# Shaping a nanobody against a Streptomyces MDMPI protein

The target is an MDMPI C-terminal domain-containing protein from Streptomyces.

Target sequence: MHRYDAEAARGGTPSPIAPDFAVDGIDELLRGFHARSRSRLRSEEPRVLRVRAVDAGPDAVWTVRLSAEPPVTVRTAEGPAEAELSGPADRLYLALWNRTEVPRVTGDASLAALWRERAGI

Starting nanobody, numbered sequentially rather than by an antibody scheme: QVQLQESGGGLVQPGGSLRLSCAASGFTISDYFLRWYRQAPGEEREFVAFINVSTGEINYADSVKGRFTISRDNGKNTLYLQMNSLKPEDTAVYFCVASGASSPPSWGQGTQVTVSS

Predicted starting complex, target first:
């Protein structure tokens, strides 16, 4: 977010982030920040959300389990999910920080709404 | 074209039992998360029970633990909710819901459960 924030503040269109760099950012957000007790991302009932960066290869996929505890994220495409948030890695990264809308949402759209509501810093 | 058809609701006395069924067509239940929700008059929908048919993981709302059992029959493509020790507070319309990542959740039309003496 740092380079994008600075470029946006100067009134320009942000430069694209390389997919590998954006994937690293998504991974740290999902498996680092949101795995901690400070994350507000919670669900009273179990929910399973998939995040997929469509332009960054088959390993650019995360499965997020939401519960009353801090989320647990595994880098896998295996198993079912209730919703998928997907798109190009750079756009998906910004969307997960709630800076833009998610490029594509399939499945249960209420999970995208939950993210927007609870995943803010 | 996912379709869910609930059945088995009715009037029952406190302490009684009912078994709800949810017959699924247009999809194979083993590929989905399945839930029961309920809604009493004037209240918001309430989670009752969850099953991940693929893994067998099951979860219940605290208010029904020990009294309700979710199960499935993959051969009949049917989800069940066994409700024992029913209380007046269990009176509601019960819905089954199927969720997967490729389409919006599919809801049944609901079946009324009334627990009254």
């Amino acid at each position: 977010m740092h380079r994008y924030d600075a470029e946006a503040a100067r009134g320009g269109t942000p430069s694209p982030i390389a997919p590998d760099f954006a994937v690293d950012g998504i991974d740290e957000l999902l498996r680092g920040f949101h795995a901690r007790s400070r994350s507000r991302l919670r669900s009273e009932e179990p929910r399973v959300l998939r995040v997929r960066a469509v332009d960054a290869g088959p390993d650019a996929v995360w499965t997020v389990r939401l519960s009353a505890e801090p989320p647990v994220t595994v880098r896998t495409a295996e198993g079912p999910a209730e919703a998928e948030l997907s798109g190009p890695a750079d756009r998906l990264y910004l969307a997960l920080w709630n800076r833009t809308e998610v490029p594509r949402v399939t499945g249960d759209a209420s999970l995208a709404a939950l993210w927007r509501e609870r995943a803010g810093i | 074209q996912v379709q869910l058809q609930e059945s088995g609701g009715g009037l029952v006395q406190p302490g009684g039992s009912l078994r709800l069924s949810c017959a699924a067509s247009g999809f194979t239940i083993s590929d989905y998360f399945l839930r029961w929700y309920r809604q009493a008059p004037g209240e918001e929908r309430e989670f009752v029970a969850f099953i991940n048919v693929s893994t067998g993981e099951i979860n219940y709302a605290d208010s029904v633990k020990g009294r309700f059992t979710i199960s499935r029959d993959n051969g009949k493509n049917t989800l069940y909710l066994q409700m024992n020790s029913l209380k007046p507070e269990d009176t509601a319309v019960y819905f089954c819901v199927a969720s997967g990542a490729s389409s919006p959740p599919s809801w049944g039309q609901g079946t009324q459960v009334t627990v009254s003496s």

Every structure here is a prediction, and each verdict on binding is drawn from those predictions rather than from measurement.

## Across the binding loops

What happens when tyrosines enter both CDR1 and CDR3, through D31Y and S99Y? Computed binding goes down. In the starting nanobody, Asp31 only grazes the target's Pro80, while Ser99 rests against the target's Glu82. The model cannot place the mutant reliably, so its contacts are unknown. A bulky ring may not fit beside Glu82, but the pair does not tell us how much each mutation costs.

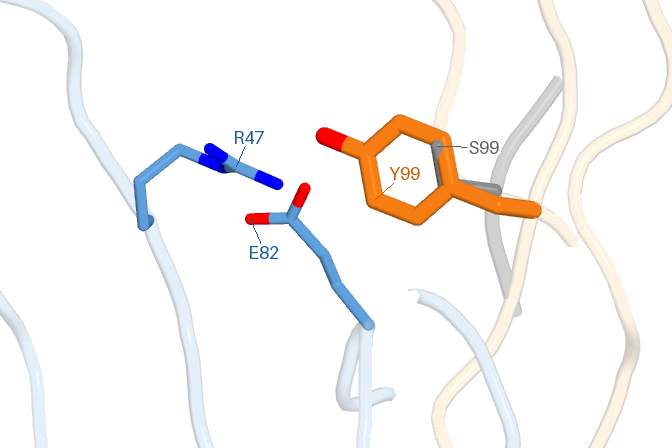
S99Y is laid onto the earlier pose near target Arg47 and Glu82, with the old side chain gray, the new one orange and the target's residues blue. Here and below, any dashes link polar atoms that lie close in one sampled model; the text goes by what most predictions agree on, which may be fewer bonds.

What if two CDR3 neighbours grow instead, with G100L and A101T? By the model, this mutant is more likely to bind. Leu100 reaches the target's Pro80, whereas glycine only brushed the surface nearby. Thr101 keeps alanine's backbone hydrogen bonds to target Ala81, Thr106 and Gly107, and adds contact with Glu82. Either mutation could be improving the fit against these target loops, and both pass into the parent sequence, the best design so far.

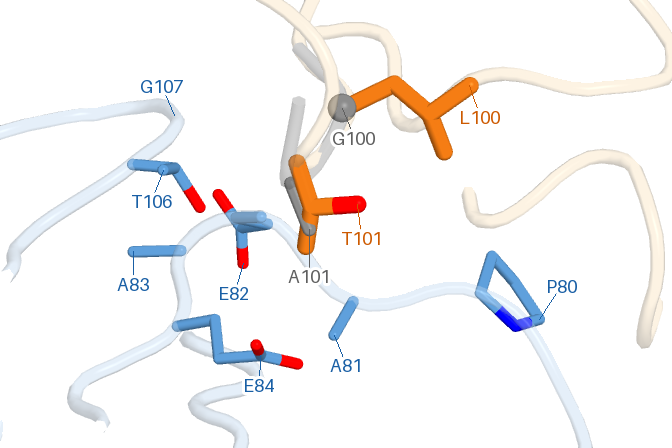
G100L and A101T are shown with the target stretch from Pro80 to Glu84, plus Thr106 and Gly107.

How does E57M, which removes a charge from CDR2, fare? It lowers computed binding. The binder's Glu57 forms a salt bridge with Arg65 on a target strand, and with methionine there the model finds no dependable arrangement. Methionine has similar reach but no charge to pair with arginine, which is the likely explanation.

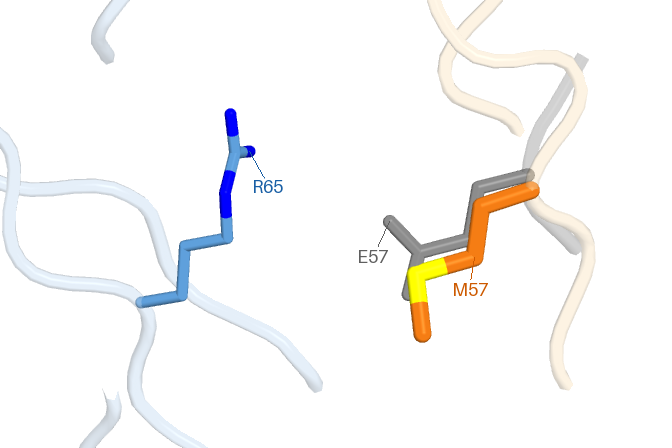
E57M is shown beside target Arg65.

Back in CDR3, what comes of removing a methyl group with T101S? Computed binding rises sharply, and Ser101 joins the parent sequence. Serine keeps threonine's backbone hydrogen bonds and still lies against target Ala81, Glu82 and Ala83. Elsewhere, the binder's Arg35 gains contact with the target's Arg47. An unbranched side chain may sit more easily where the backbones meet, although the contacts alone do not explain so large a gain.

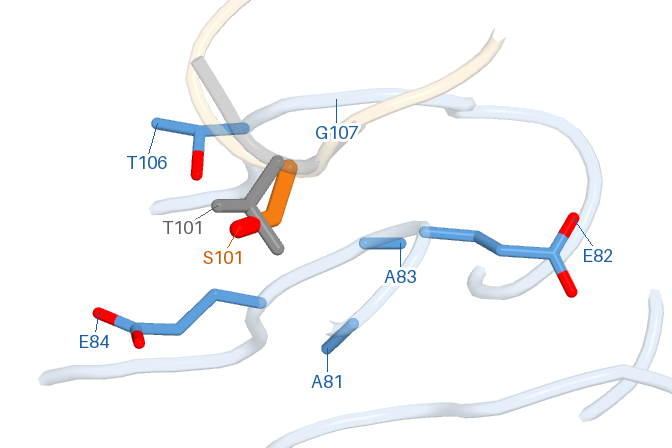
T101S is shown among target Ala81, Glu82, Ala83, Glu84, Thr106 and Gly107.

## Along CDR3

Suppose alanine returns through S101A, while S103R adds a positive charge nearby: which way does the prediction move? It stays about level, so the parent sequence stands. Ala101 preserves the backbone hydrogen bonds but gives up contact with target Glu82, and the binder's Leu100 eases away from target Pro80. Arg103, like the serine before it, hardly meets the target. The mutations may each matter little, or their effects may cancel.

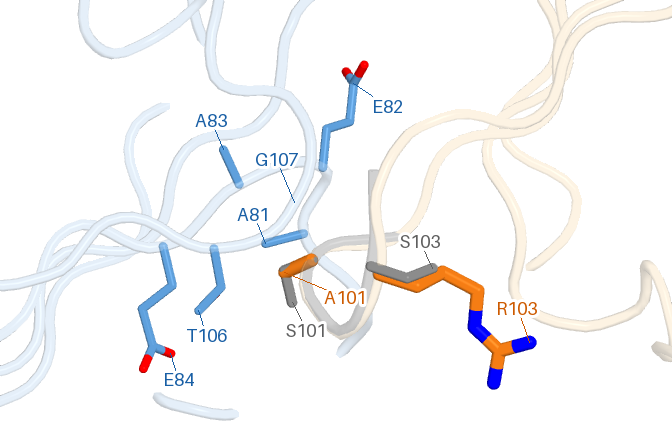
S101A and S103R appear with target Ala81 through Glu84, Thr106 and Gly107.

And a positive charge on its own, as S103K? The model finds this mutant less likely to bind. Both serine and lysine merely skim the target's Gly107 and Asp108, and the binder's Arg35 loses its close fit against target Arg47. Lysine forms no salt bridge with Asp108, so a nearby opposite charge does not guarantee a pairing. Why the prediction falls is unclear.

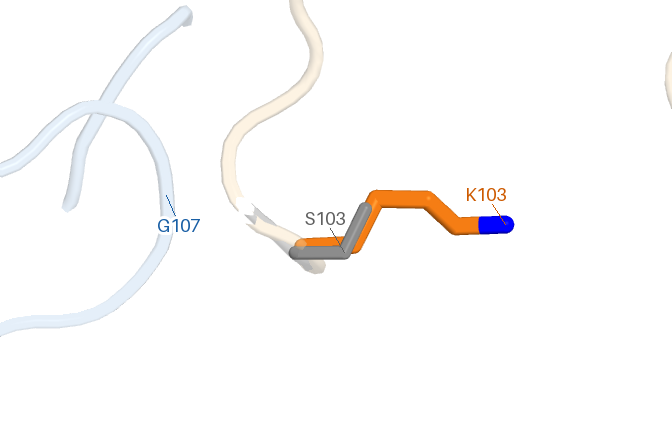
S103K is shown near target Gly107.

What does P104G do, exchanging the most constrained residue for the most flexible? Computed binding drops steeply. Proline has only a glancing contact with target Gly107, and glycine does little more, brushing Asp108 as well. Farther off, the binder's Arg35 sits less snugly against target Glu45 and Arg47. Proline probably helps hold CDR3 in shape, which would let it matter with very little direct contact.

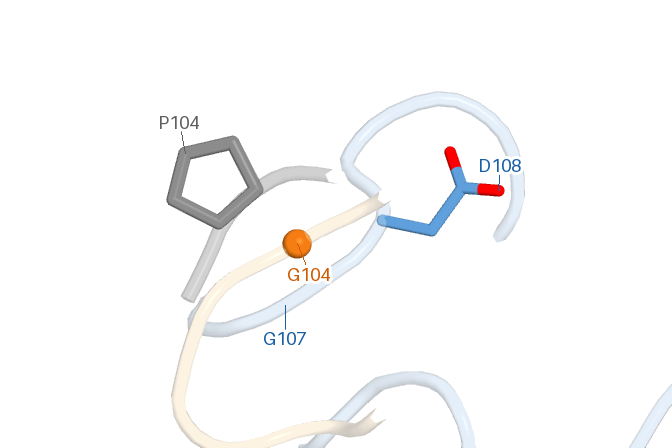
P104G is shown with target Gly107 and Asp108.

## CDR1 and the start of CDR2

How does the edge of the interface respond to D31L, a hydrophobic replacement in CDR1? The mutant is less likely to bind, by the model. Aspartate lightly touches target Pro80, while leucine finds no lasting partner. The binder's Ser101 gains contact with Pro80, but its Arg35 loosens against target Glu45 and Arg47, and its Ser99 against target Glu82. An exposed position may prefer a charged side chain, which would also fit the earlier mutant carrying D31Y.

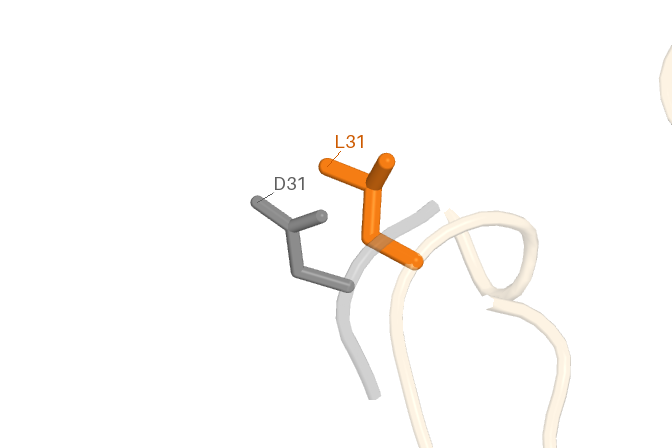
D31L is shown with no target residue close enough to draw.

What about an aromatic ring in place of CDR1's arginine, R35F? Computed binding goes down a long way. Arg35 forms salt bridges with the target's Glu45 and Glu82 and a hydrogen bond to the backbone of its Pro46, linking separate target loops despite the like charge of nearby Arg47. Phenylalanine can supply none of these polar interactions, which plausibly explains why the model no longer settles on a complex.

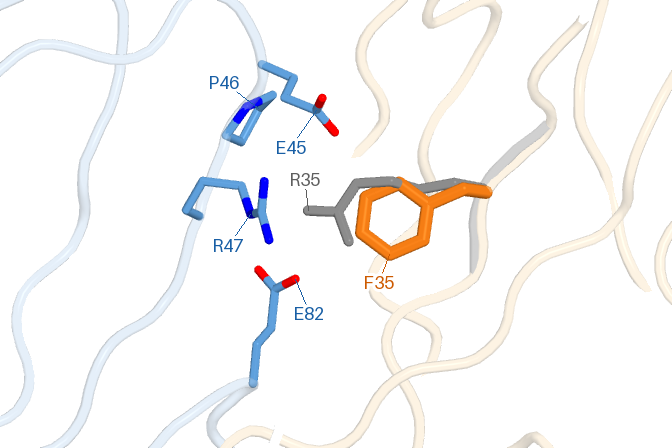
R35F is laid onto the earlier pose among target Glu45, Pro46, Arg47 and Glu82.

How does the reverse exchange, F50R in CDR2, turn out? By the model, binding becomes far less likely. Phe50 lies against the target's Pro46, while the mutant has no trustworthy placement. Target glutamates are nearby, but the binder's Arg35 already engages them and target Arg47 is also close. Another long, positive side chain may be hard to accommodate there.

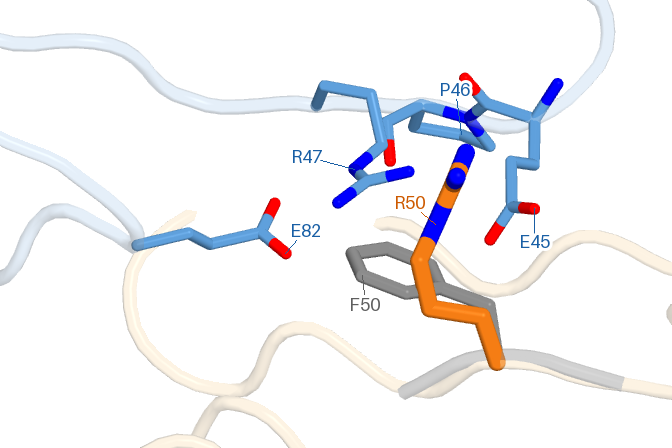
F50R is overlaid on the earlier pose near target Glu45, Pro46, Arg47 and Glu82.

What is the effect of adding a hydroxyl in CDR1, through F33Y? There is a large fall in computed binding. Phe33 nestles among the target's Val48, Pro80, Ala81 and Glu82. Tyrosine keeps those contacts and even adds a hydrogen bond to the Pro80 backbone, but the binder's Arg35 fits less closely against target Glu45 and Arg47. Making room for the hydroxyl may shift the interface at a cost greater than the new bond repays.

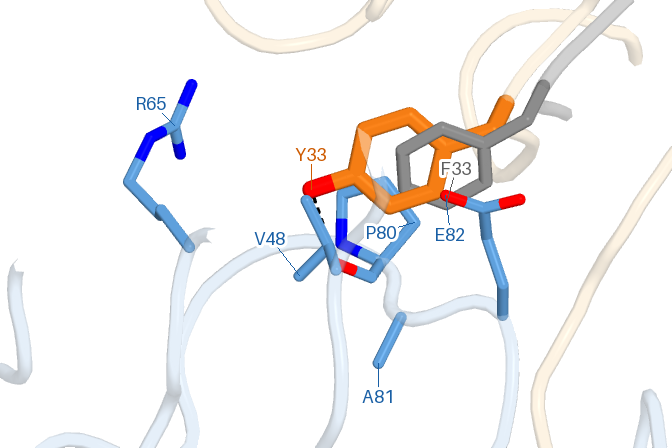
F33Y is shown with target Val48, Arg65, Pro80, Ala81 and Glu82.

What if position 50 becomes small and polar, with F50T? Computed binding is essentially unchanged, and the parent sequence keeps phenylalanine. Threonine scarcely reaches target Pro46. The binder's Val53 meanwhile settles against target Pro80, and its Arg35 loses some contact with target Glu45. The ring appears dispensable, suggesting that the trouble with F50R comes from what arginine introduces.

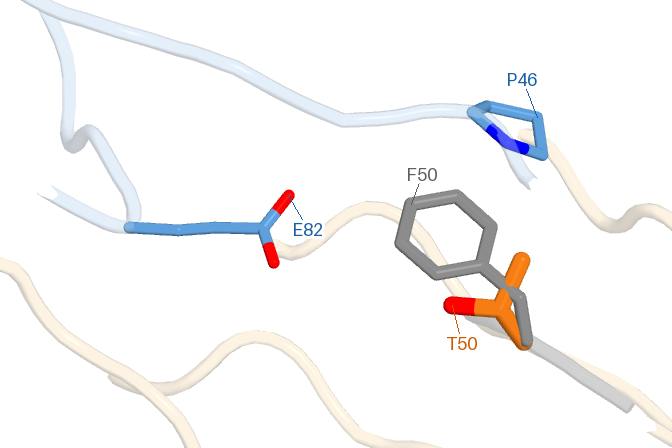
F50T is shown beside target Pro46 and Glu82.

## Around the target's Pro80

What follows when N52E puts another acidic residue into CDR2? The model rates this mutant much more likely to bind, and it becomes the parent sequence. Asn52 only brushes target Pro80, whereas Glu52 forms a salt bridge with target Arg65, alongside the binder's Glu57. That charge pairing probably drives the gain. It comes even though the binder's Arg35 loosens against target Arg47 and its Leu100 against target Pro80, so neither contact seems essential.

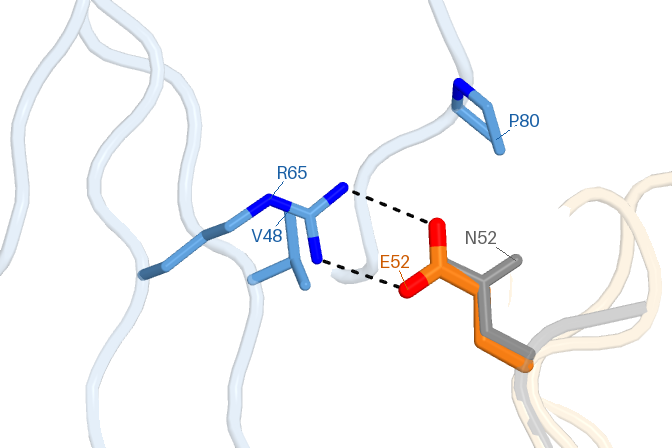
N52E is shown with target Val48, Arg65 and Pro80.

Does moving a side-chain branch in CDR3, with L100I, make a difference? Computed binding holds about steady, and leucine stays. In the current parent sequence, Leu100 only skims target Pro80, Ala81, Glu82 and Gly107, and isoleucine skims the same patch apart from Pro80. Such a loose fit probably does little to distinguish the isomers.

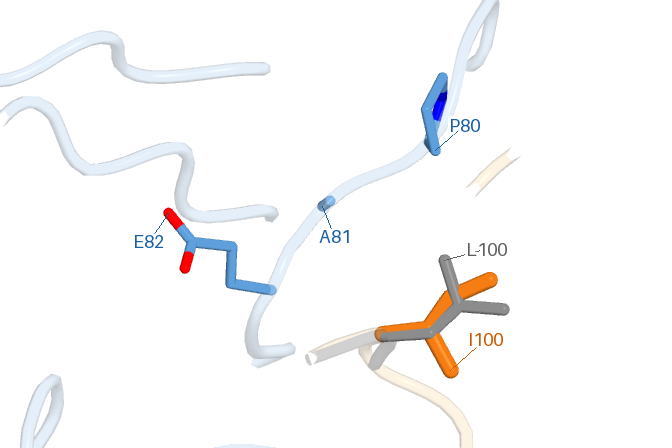
L100I is shown near target Pro80, Ala81 and Glu82.

How does position 50 respond to a hydroxyl on its ring, F50Y? Binding is less likely, according to the model. Tyrosine lies against target Pro46 as phenylalanine does, and the binder's Val53 gains contact with target Pro80. However, the salt bridge between binder Glu57 and target Arg65 disappears. The longer side chain may nudge CDR2 out of position, consistent with a site that accepts threonine but disfavors arginine.

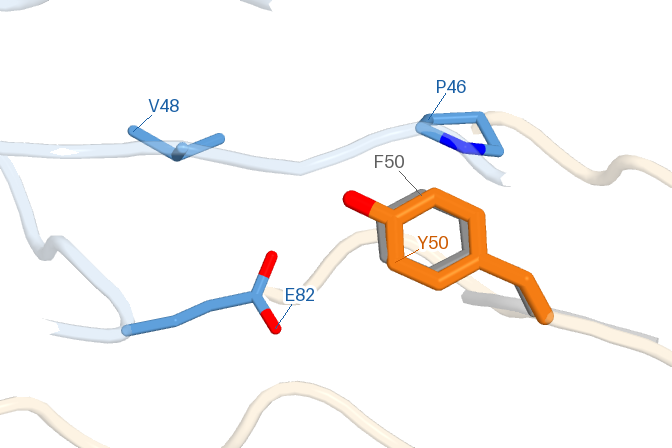
F50Y is shown with target Pro46, Val48 and Glu82.

What if F50Y comes together with S54W, farther along CDR2? Computed binding falls heavily. Tyr50 still meets target Pro46, and Trp54 extends serine's contact with target Pro80 to Gly79. Binder Val53 again meets Pro80, while binder Ser99 trades its close fit against target Glu82 for a hydrogen bond. Binder Glu57 again loses its salt bridge to target Arg65. Since F50Y alone costs less, tryptophan appears to add a penalty despite its wider reach.

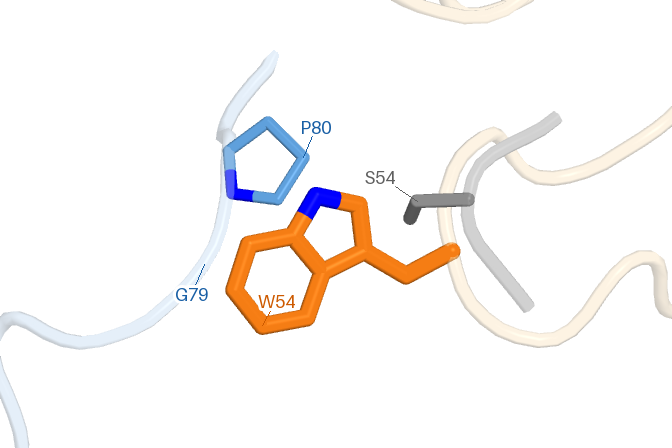
S54W is shown beside target Gly79 and Pro80.

And what of leucine at that position, S54L, with no other mutation? Computed binding goes down, leaving the parent sequence in place. Leucine rests on target Pro80 as serine does. The binder's Val53 and Ser99 make the same adjustments as in the tryptophan mutant, and its Glu57 again parts from target Arg65. Both results suggest that bulk at position 54 disturbs how CDR2 sits.

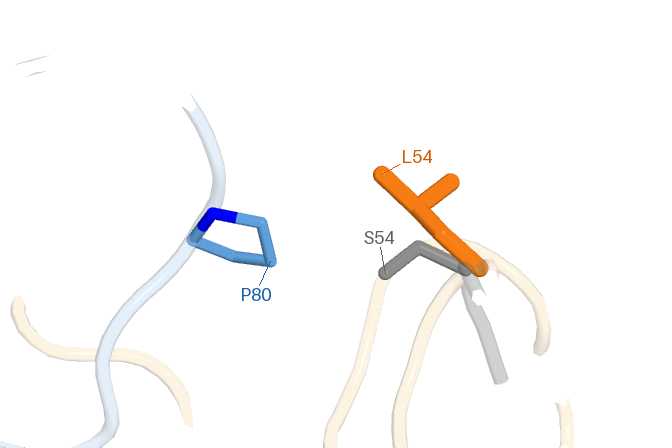
S54L is shown beside target Pro80.

## The whole interface

The best design carries N52E, G100L and A101S, the last reached by way of threonine. By the model, it is far more likely to bind than the starting nanobody, and its interface is predicted with confidence.

Final sequence: QVQLQESGGGLVQPGGSLRLSCAASGFTISDYFLRWYRQAPGEEREFVAFIEVSTGEINYADSVKGRFTISRDNGKNTLYLQMNSLKPEDTAVYFCVASLSSSPPSWGQGTQVTVSS

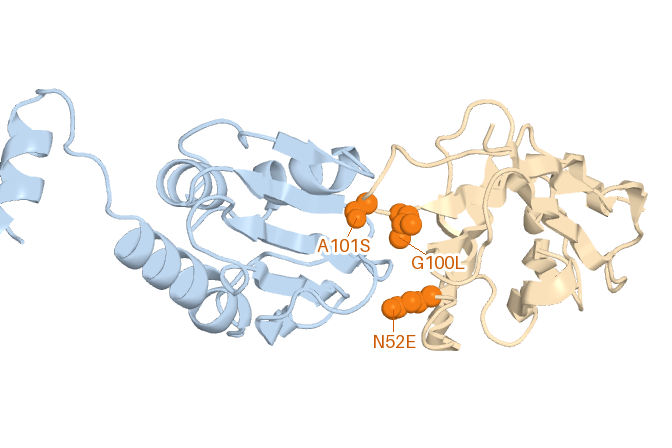
The final complex is shown with the target pale blue, the binder pale orange and the side chains that differ from the start as orange spheres.

What, then, does this target want from a binder? The predictions favor precisely placed charges: arginine at binder position 35 to span target Glu45 and Glu82, and glutamates at 52 and 57 to meet target Arg65. They favor phenylalanine at 33, against target Val48 and the loop from Pro80 to Glu82. The binder's framework contributes Tyr37 and Phe47 against target Glu45, though neither is tested by mutation.

In CDR3, the model prefers serine to threonine at 101, where the backbone bonds to target Ala81, Thr106 and Gly107, and proline to glycine at 104. Leucine and isoleucine serve about equally at 100, as do phenylalanine and threonine at 50 in CDR2. The predictions argue against tyrosine at 33, tyrosine or arginine at 50, bulky residues at 54, leucine at 31 and lysine at 103. Overall, they favor a binder that makes its salt bridges without crowding the loops that carry them.